Nanobody variants against a FeoA-like domain

The starting design is a nanobody that rests its CDR2 and CDR3 loops, along with part of its framework, against a ferrous iron transporter FeoA-like domain-containing protein.

Target sequence: MSGPHEKKGTKMEQGQTMTLRDVPVGERARVKKLSGEGAVKRHIMDMGITKGVEVFVRKVAPLGDPLEVTVRGYELSLRKSEAENVLVERIA

Starting nanobody: EVQLVESGGGLVKPGGSLRLSCAASGFIPSSLIPAWFRQAPGKEREFVSAIFKHGRTAYADSVKGRFTISRDNAKNSLYLQMNSLRAEDTAVYYCAAVGMGSLGGQLSDSDVWGQGTLVTVSS

Here is the predicted structure of the unmutated complex.
Amino acid sequence: MSGPHEKKGTKMEQGQTMTLRDVPVGERARVKKLSGEGAVKRHIMDMGITKGVEVFVRKVAPLGDPLEVTVRGYELSLRKSEAENVLVERIA
Amino acid sequence: EVQLVESGGGLVKPGGSLRLSCAASGFIPSSLIPAWFRQAPGKEREFVSAIFKHGRTAYADSVKGRFTISRDNAKNSLYLQMNSLRAEDTAVYYCAAVGMGSLGGQLSDSDVWGQGTLVTVSS
């Protein structure tokens, strides 16, 4: 009897990928990719949130929804359901 | 060629309301985003609000909760409902149809601007 090997299940992704929802207030992140398909992904892209774009999290409403961000120099409110579909890497 | 004409500006007391209208001559290209900007005396033109093609809206933090952008495609018109007006809202308000970069201040030759309508908030 041997213990389980967790290498496959616990392998960390390089660069510590997270969603925009998880970025702390006052921090910046760079968009790595958008998850999901169809209209939701298209709407996120139409608001200027695309791969390589920097997003700054200015504040979050009391219940965690919406997030107020700055993207491409303008201000935008995102629902947490939208932010969950934005995979990012923190910039500092 | 698209031309934008604003109306509805004027003098209003603090706490009051105004509704700005913008009539477009012809169709606004789908690549351009309908928006409102404003310019106070001695300041640079600043973003106020935009409405994206899927219906989502964006607002500057300074106006969020007080201003509402809307449009009426049948009348080819853009509106800005301004409530709870403050002295710092005094500015010339511009209707615009702009590329996404212009929302953040990177102007383009393809952007379309109205002539502006003055809003004065004063006792």

Numbering is sequential along each chain. CDR2 covers the target's helical residues H43, D46 and M47, CDR3 lies against target R72 and Y74, and binder framework residues D61 and K64 form salt bridges with the target. All structures and binding effects here come from computation, not measurement. Each mutant is made from and compared with the baseline, the best design so far.

F52Y adds a hydroxyl to the CDR2 ring that lies against target M47 and Y74. The change is expected to hurt. No reliable binding arrangement emerges, perhaps because a hydroxyl is costly to bury here.

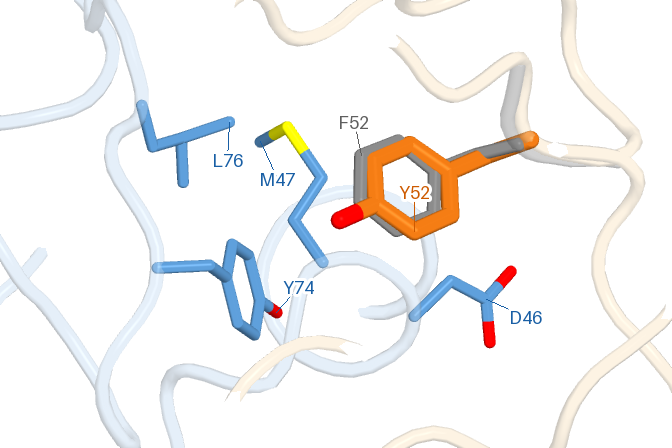
F52Y is overlaid on the baseline pose near target M47 and Y74, with the old side chain gray, the new one orange and target residues blue. Each close-up shows one of several predicted models, with close polar atoms joined by dashes; the text follows the consensus of the predictions, so the two can differ.

K53E, L103Y and G104L come together. Binder K53 touches target D46, L103 touches target Y74, and G104 grazes target R72, G73 and Y74. This mutant is inferior by the score. Its placement is uncertain, and although E53 might repel target D46, no single change can be blamed.

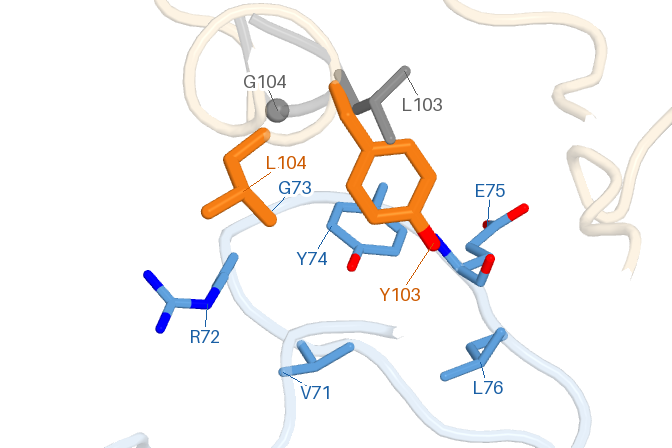
G104L and L103Y are overlaid on the baseline pose near target R72 and Y74.

G104A adds a methyl group where CDR3 skims target R72, G73 and Y74. It is expected to hurt. With no dependable model of the complex, the contacts offer no explanation.

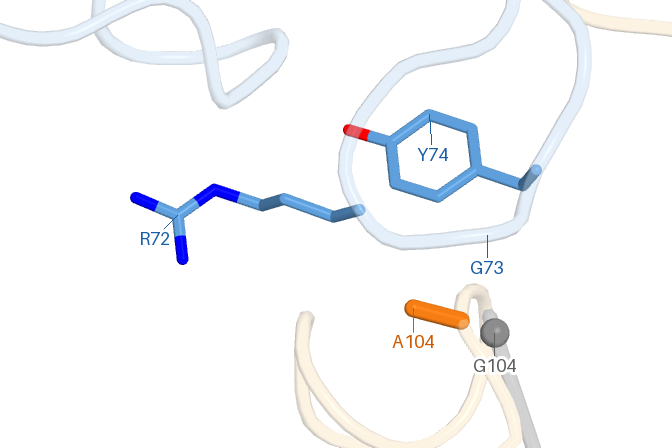
G104A is overlaid on the baseline pose beside target R72, G73 and Y74.

H54R replaces the CDR2 histidine resting on target H43 and M47. By the score, arginine is inferior. The pose is unresolved, but a long, charged chain may cover this helix less well than a ring.

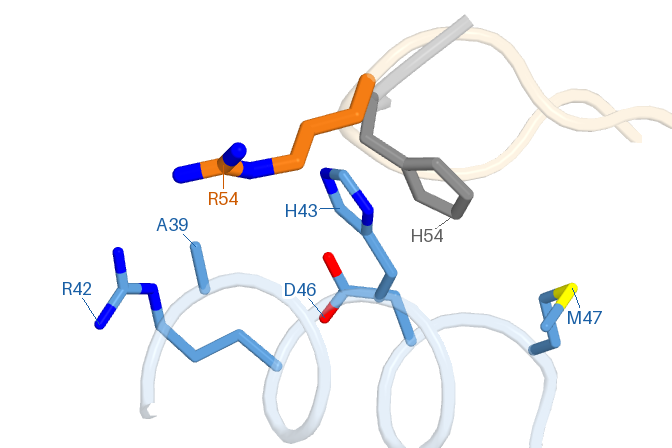
H54R is shown with target H43, D46 and M47.

F52N, K53Y and R56K all alter CDR2. F52 contacts target M47 and Y74, and binder K53 contacts target D46. R56 touches target M47, hydrogen-bonds to the target S77 backbone and forms a salt bridge with target E82. The combination is expected to hurt. It cannot be placed reliably, and loss of the phenyl ring is only one possible cause.

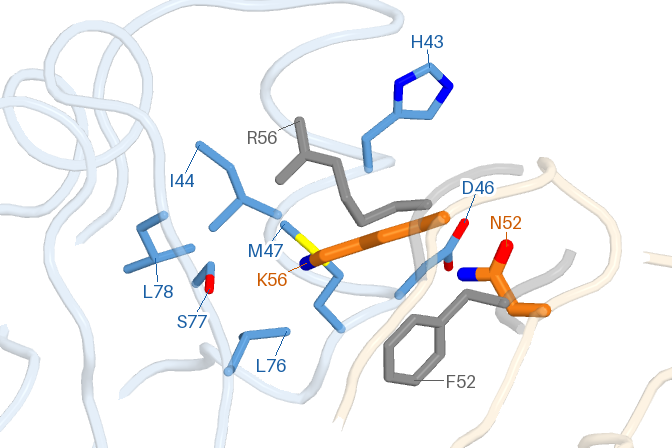
R56K and F52N are overlaid on the baseline pose near target M47, L76 and S77.

F52H substitutes a smaller, more polar ring for the one against target M47 and Y74. The mutant is inferior by the score. Its contacts are uncertain, but like F52Y it suggests a preference for a largely nonpolar ring.

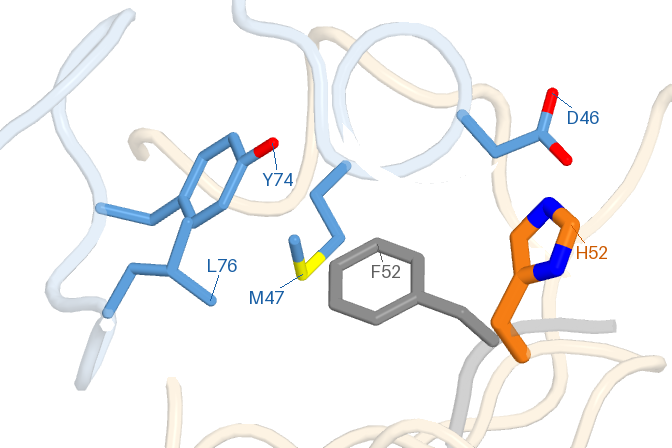
F52H is overlaid on the baseline pose near target M47 and Y74.

H54N exchanges the ring on target H43 and M47 for a small amide. This is expected to hurt. No convincing pose appears, but taken with H54R, the result suggests that the ring's shape matters.

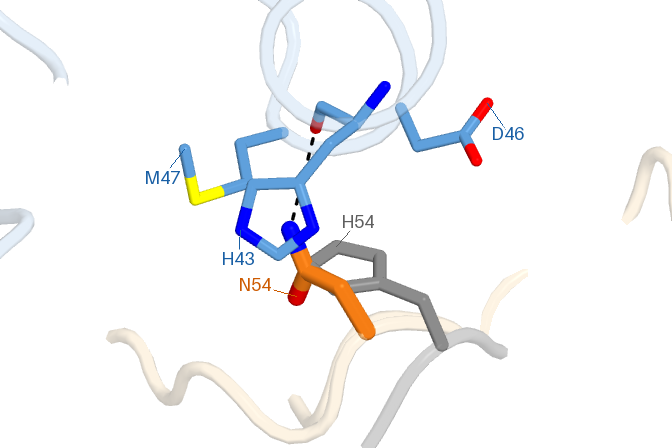
H54N is shown with target H43, D46 and M47.

R56Y, A58V and M100D span both loops. Binder R56 engages target M47, S77 and E82; A58 brushes target E75 and L76; and M100 lies on target M47, G48, R72 and Y74. Together the changes are expected to hurt. No clear pose results, and either bulk in CDR2 or a buried charge in CDR3 could be responsible.

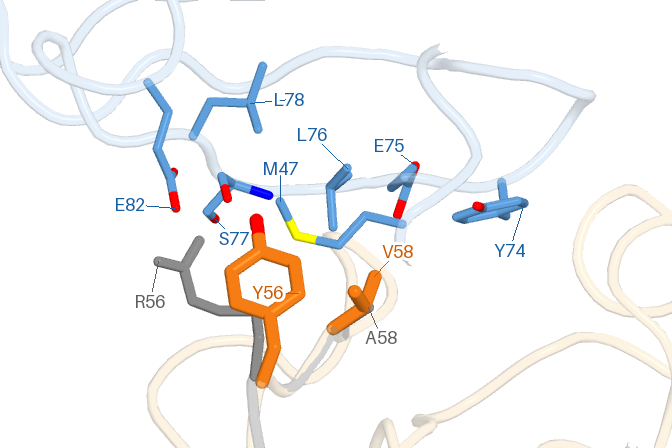
R56Y and A58V are overlaid on the baseline pose near target M47, L76 and E82.

G104R puts a positive side chain where glycine grazes target R72, G73 and Y74. The score rates it inferior, so the starting design remains the baseline. Repulsion from target R72 may contribute, though there is no trustworthy pose and charge cannot account for G104A.

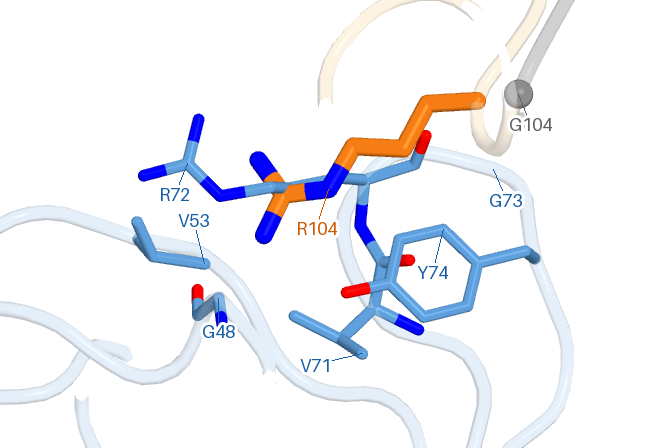
G104R is overlaid on the baseline pose beside target R72, G73 and Y74.

M100V shortens the CDR3 side chain that contacts target M47, G48, R72 and Y74. This change is expected to help and is carried forward. V100 gives up target M47 but keeps the other contacts. A compact, nonpolar side chain may fit here with less loss of flexibility than methionine.

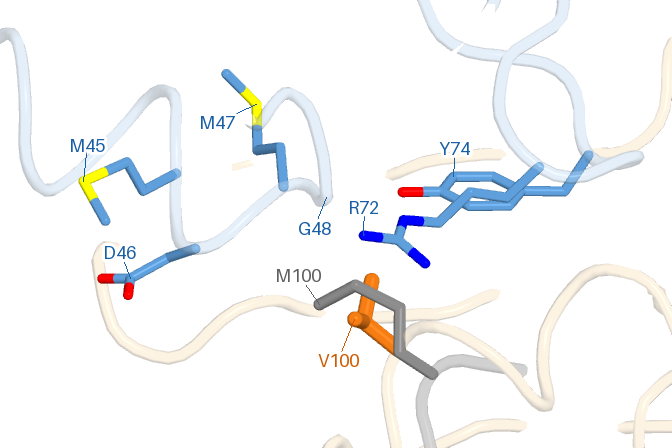
M100V is shown with target G48, R72 and Y74.

R56N replaces an arginine that touches target M47 and S77, pairs with target E82 and sits near the like charge of target R79. The mutant is superior by the score and becomes the baseline. N56 keeps the contacts with target M47 and S77 and hydrogen-bonds to both R79 and E82. Nearby, the binder's H54 backbone bonds to target R79, T57 pairs backbones with target S77, and A58 meets target Y74. The short, neutral amide probably relieves repulsion and lets CDR2 settle closer.

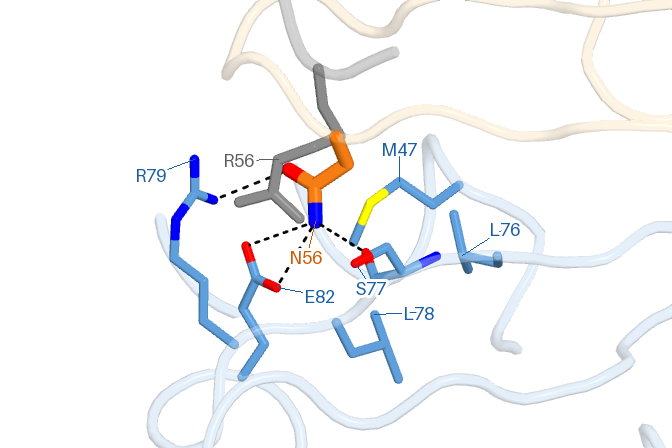
R56N is shown with target S77, R79 and E82.

I33T alters a CDR1 residue in marginal contact with target D46. It is expected to help and is kept. T33 remains just as peripheral, and a salt bridge between binder K53 and target D46 is lost, so the contacts leave the gain unexplained.

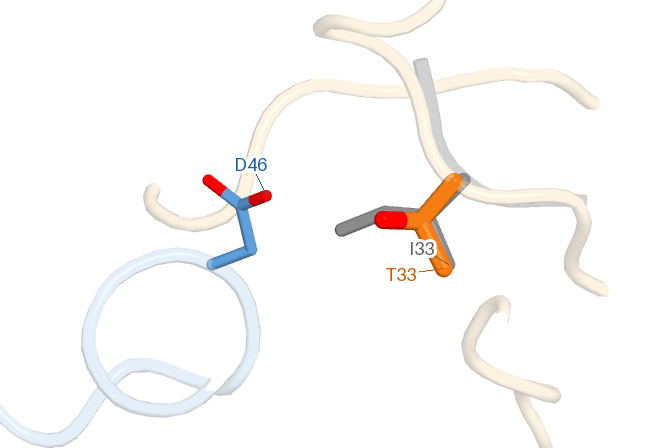
I33T is shown with target D46.

A58Y enlarges the CDR2 alanine now lying against target Y74. By the score it is far inferior. The complex is no longer modelled reliably, probably because the ring lacks room beside the target strand.

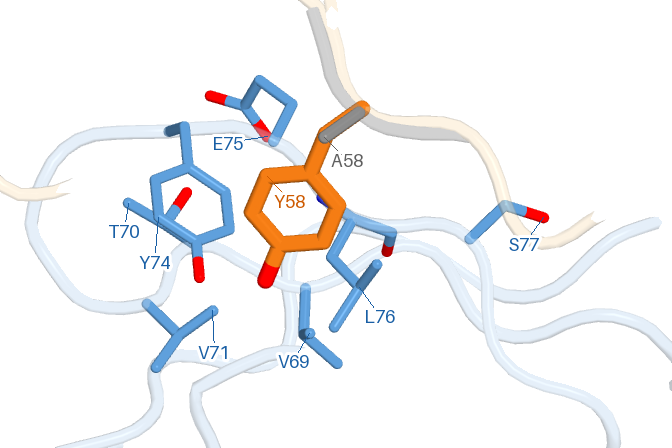
A58Y is overlaid on the baseline pose near target Y74, E75 and L76.

N56G, V100L and L103K are combined. In the current baseline, N56 hydrogen-bonds to target H43, S77, R79 and E82; V100 touches target D46 and G48; and L103 rests on target Y74. The set is expected to hurt greatly. Its pose is uncertain, and while glycine cannot supply the amide's bonds, either CDR3 change could also contribute.

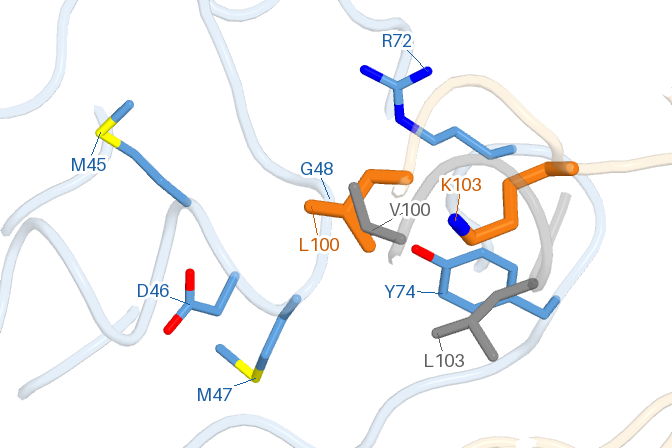
V100L and L103K are shown with target D46, G48 and Y74.

F52W, T57Y and G104D are made together. Binder F52 now lies on target D46, M47 and L76; T57 pairs with the target S77 backbone; and G104 skims target R72 and Y74. Superior by the score, this mutant becomes the baseline. W52 keeps the packing and hydrogen-bonds to the target D46 backbone, Y57 adds contact with target S77, and D104 forms a salt bridge with target R72. Binder H54 also gains a hydrogen bond to target H43, while A58 and V100 reach target L76 and M47, respectively. Any of the three changes could underlie the gain.

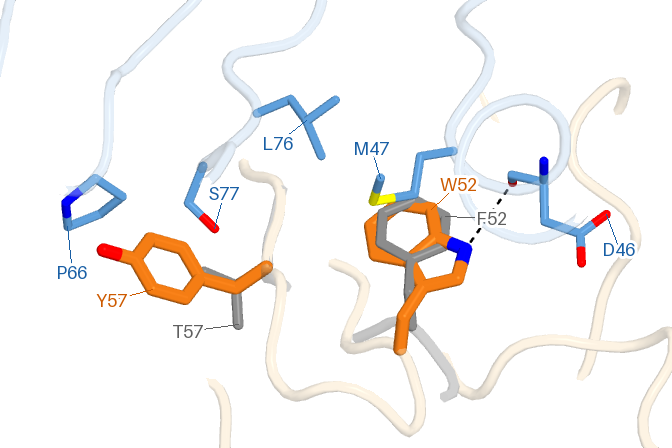
F52W and T57Y are shown with target D46, M47, L76 and S77.

W52Q replaces the indole on target D46, M47 and L76 with a flexible amide. It is expected to hurt severely. No credible pose remains. Glutamine can still donate a hydrogen bond, so the broad nonpolar surface is probably what it lacks.

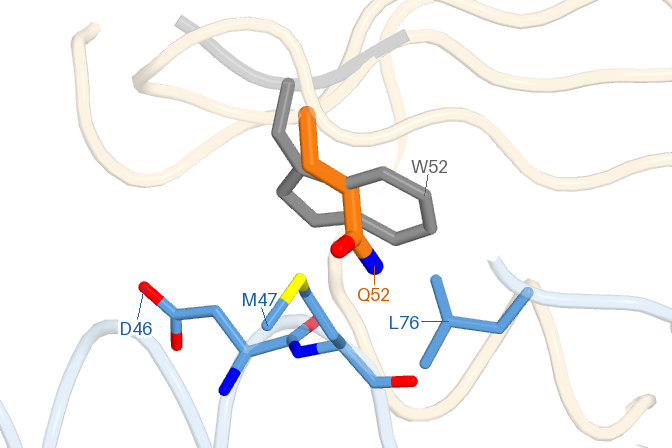
W52Q is overlaid on the baseline pose near target D46, M47 and L76.

W52F, H54G and Y57T restore two starting residues and remove the histidine ring. The outgoing residues hydrogen-bond to target D46, H43 and S77, respectively. The mutant is far inferior by the score. F52 touches only target M47 and L76, binder G54 and T57 make glancing contact, and A58 loses target L76. CDR2 appears to loosen as a whole, and the individual effects cannot be separated.

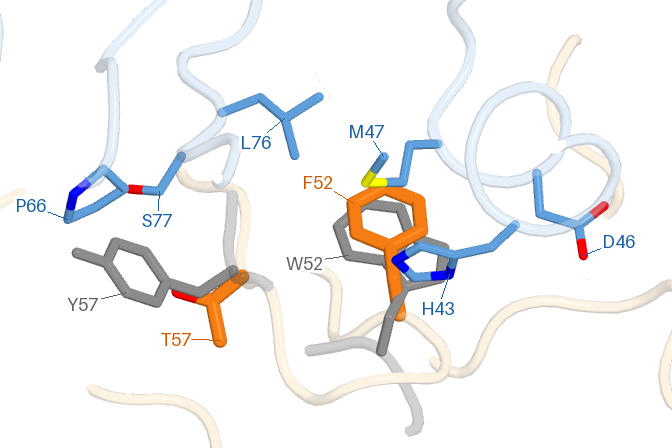
W52F and Y57T are shown with target D46, M47, L76 and S77.

The best design carries I33T, F52W, R56N, T57Y, M100V and G104D. It is far superior to the start by the score, and its interface is predicted with confidence.

Final nanobody: EVQLVESGGGLVKPGGSLRLSCAASGFIPSSLTPAWFRQAPGKEREFVSAIWKHGNYAYADSVKGRFTISRDNAKNSLYLQMNSLRAEDTAVYYCAAVGVGSLDGQLSDSDVWGQGTLVTVSS

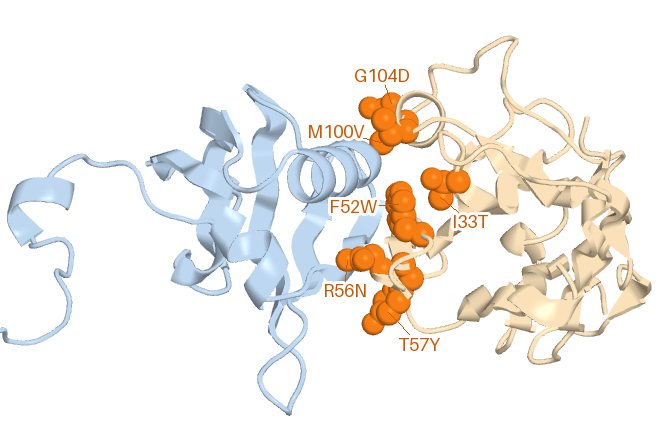
The final complex shows the target in pale blue, the binder in pale orange and the changed side chains as orange spheres.

The predictions favor an interface led by CDR2. It has a large, mostly nonpolar ring at 52 against target M47 and L76, histidine at 54 against target H43, and a short, neutral amide at 56 that bonds to target R79 and E82. Binder Y57 and Y59 pair backbones with target S77 and E75, with a small residue at 58 between them. In CDR3, the models favor valine at 100 and retain leucine at 103 on target Y74. Threonine at 33 is favored for unclear reasons, while W52, Y57 and the acidic D104 facing target R72 are favored as a group, with their separate shares unknown. The predictions argue against tyrosine, histidine or glutamine at 52, losing the ring at 54, bulk at 58, and alanine or arginine at 104.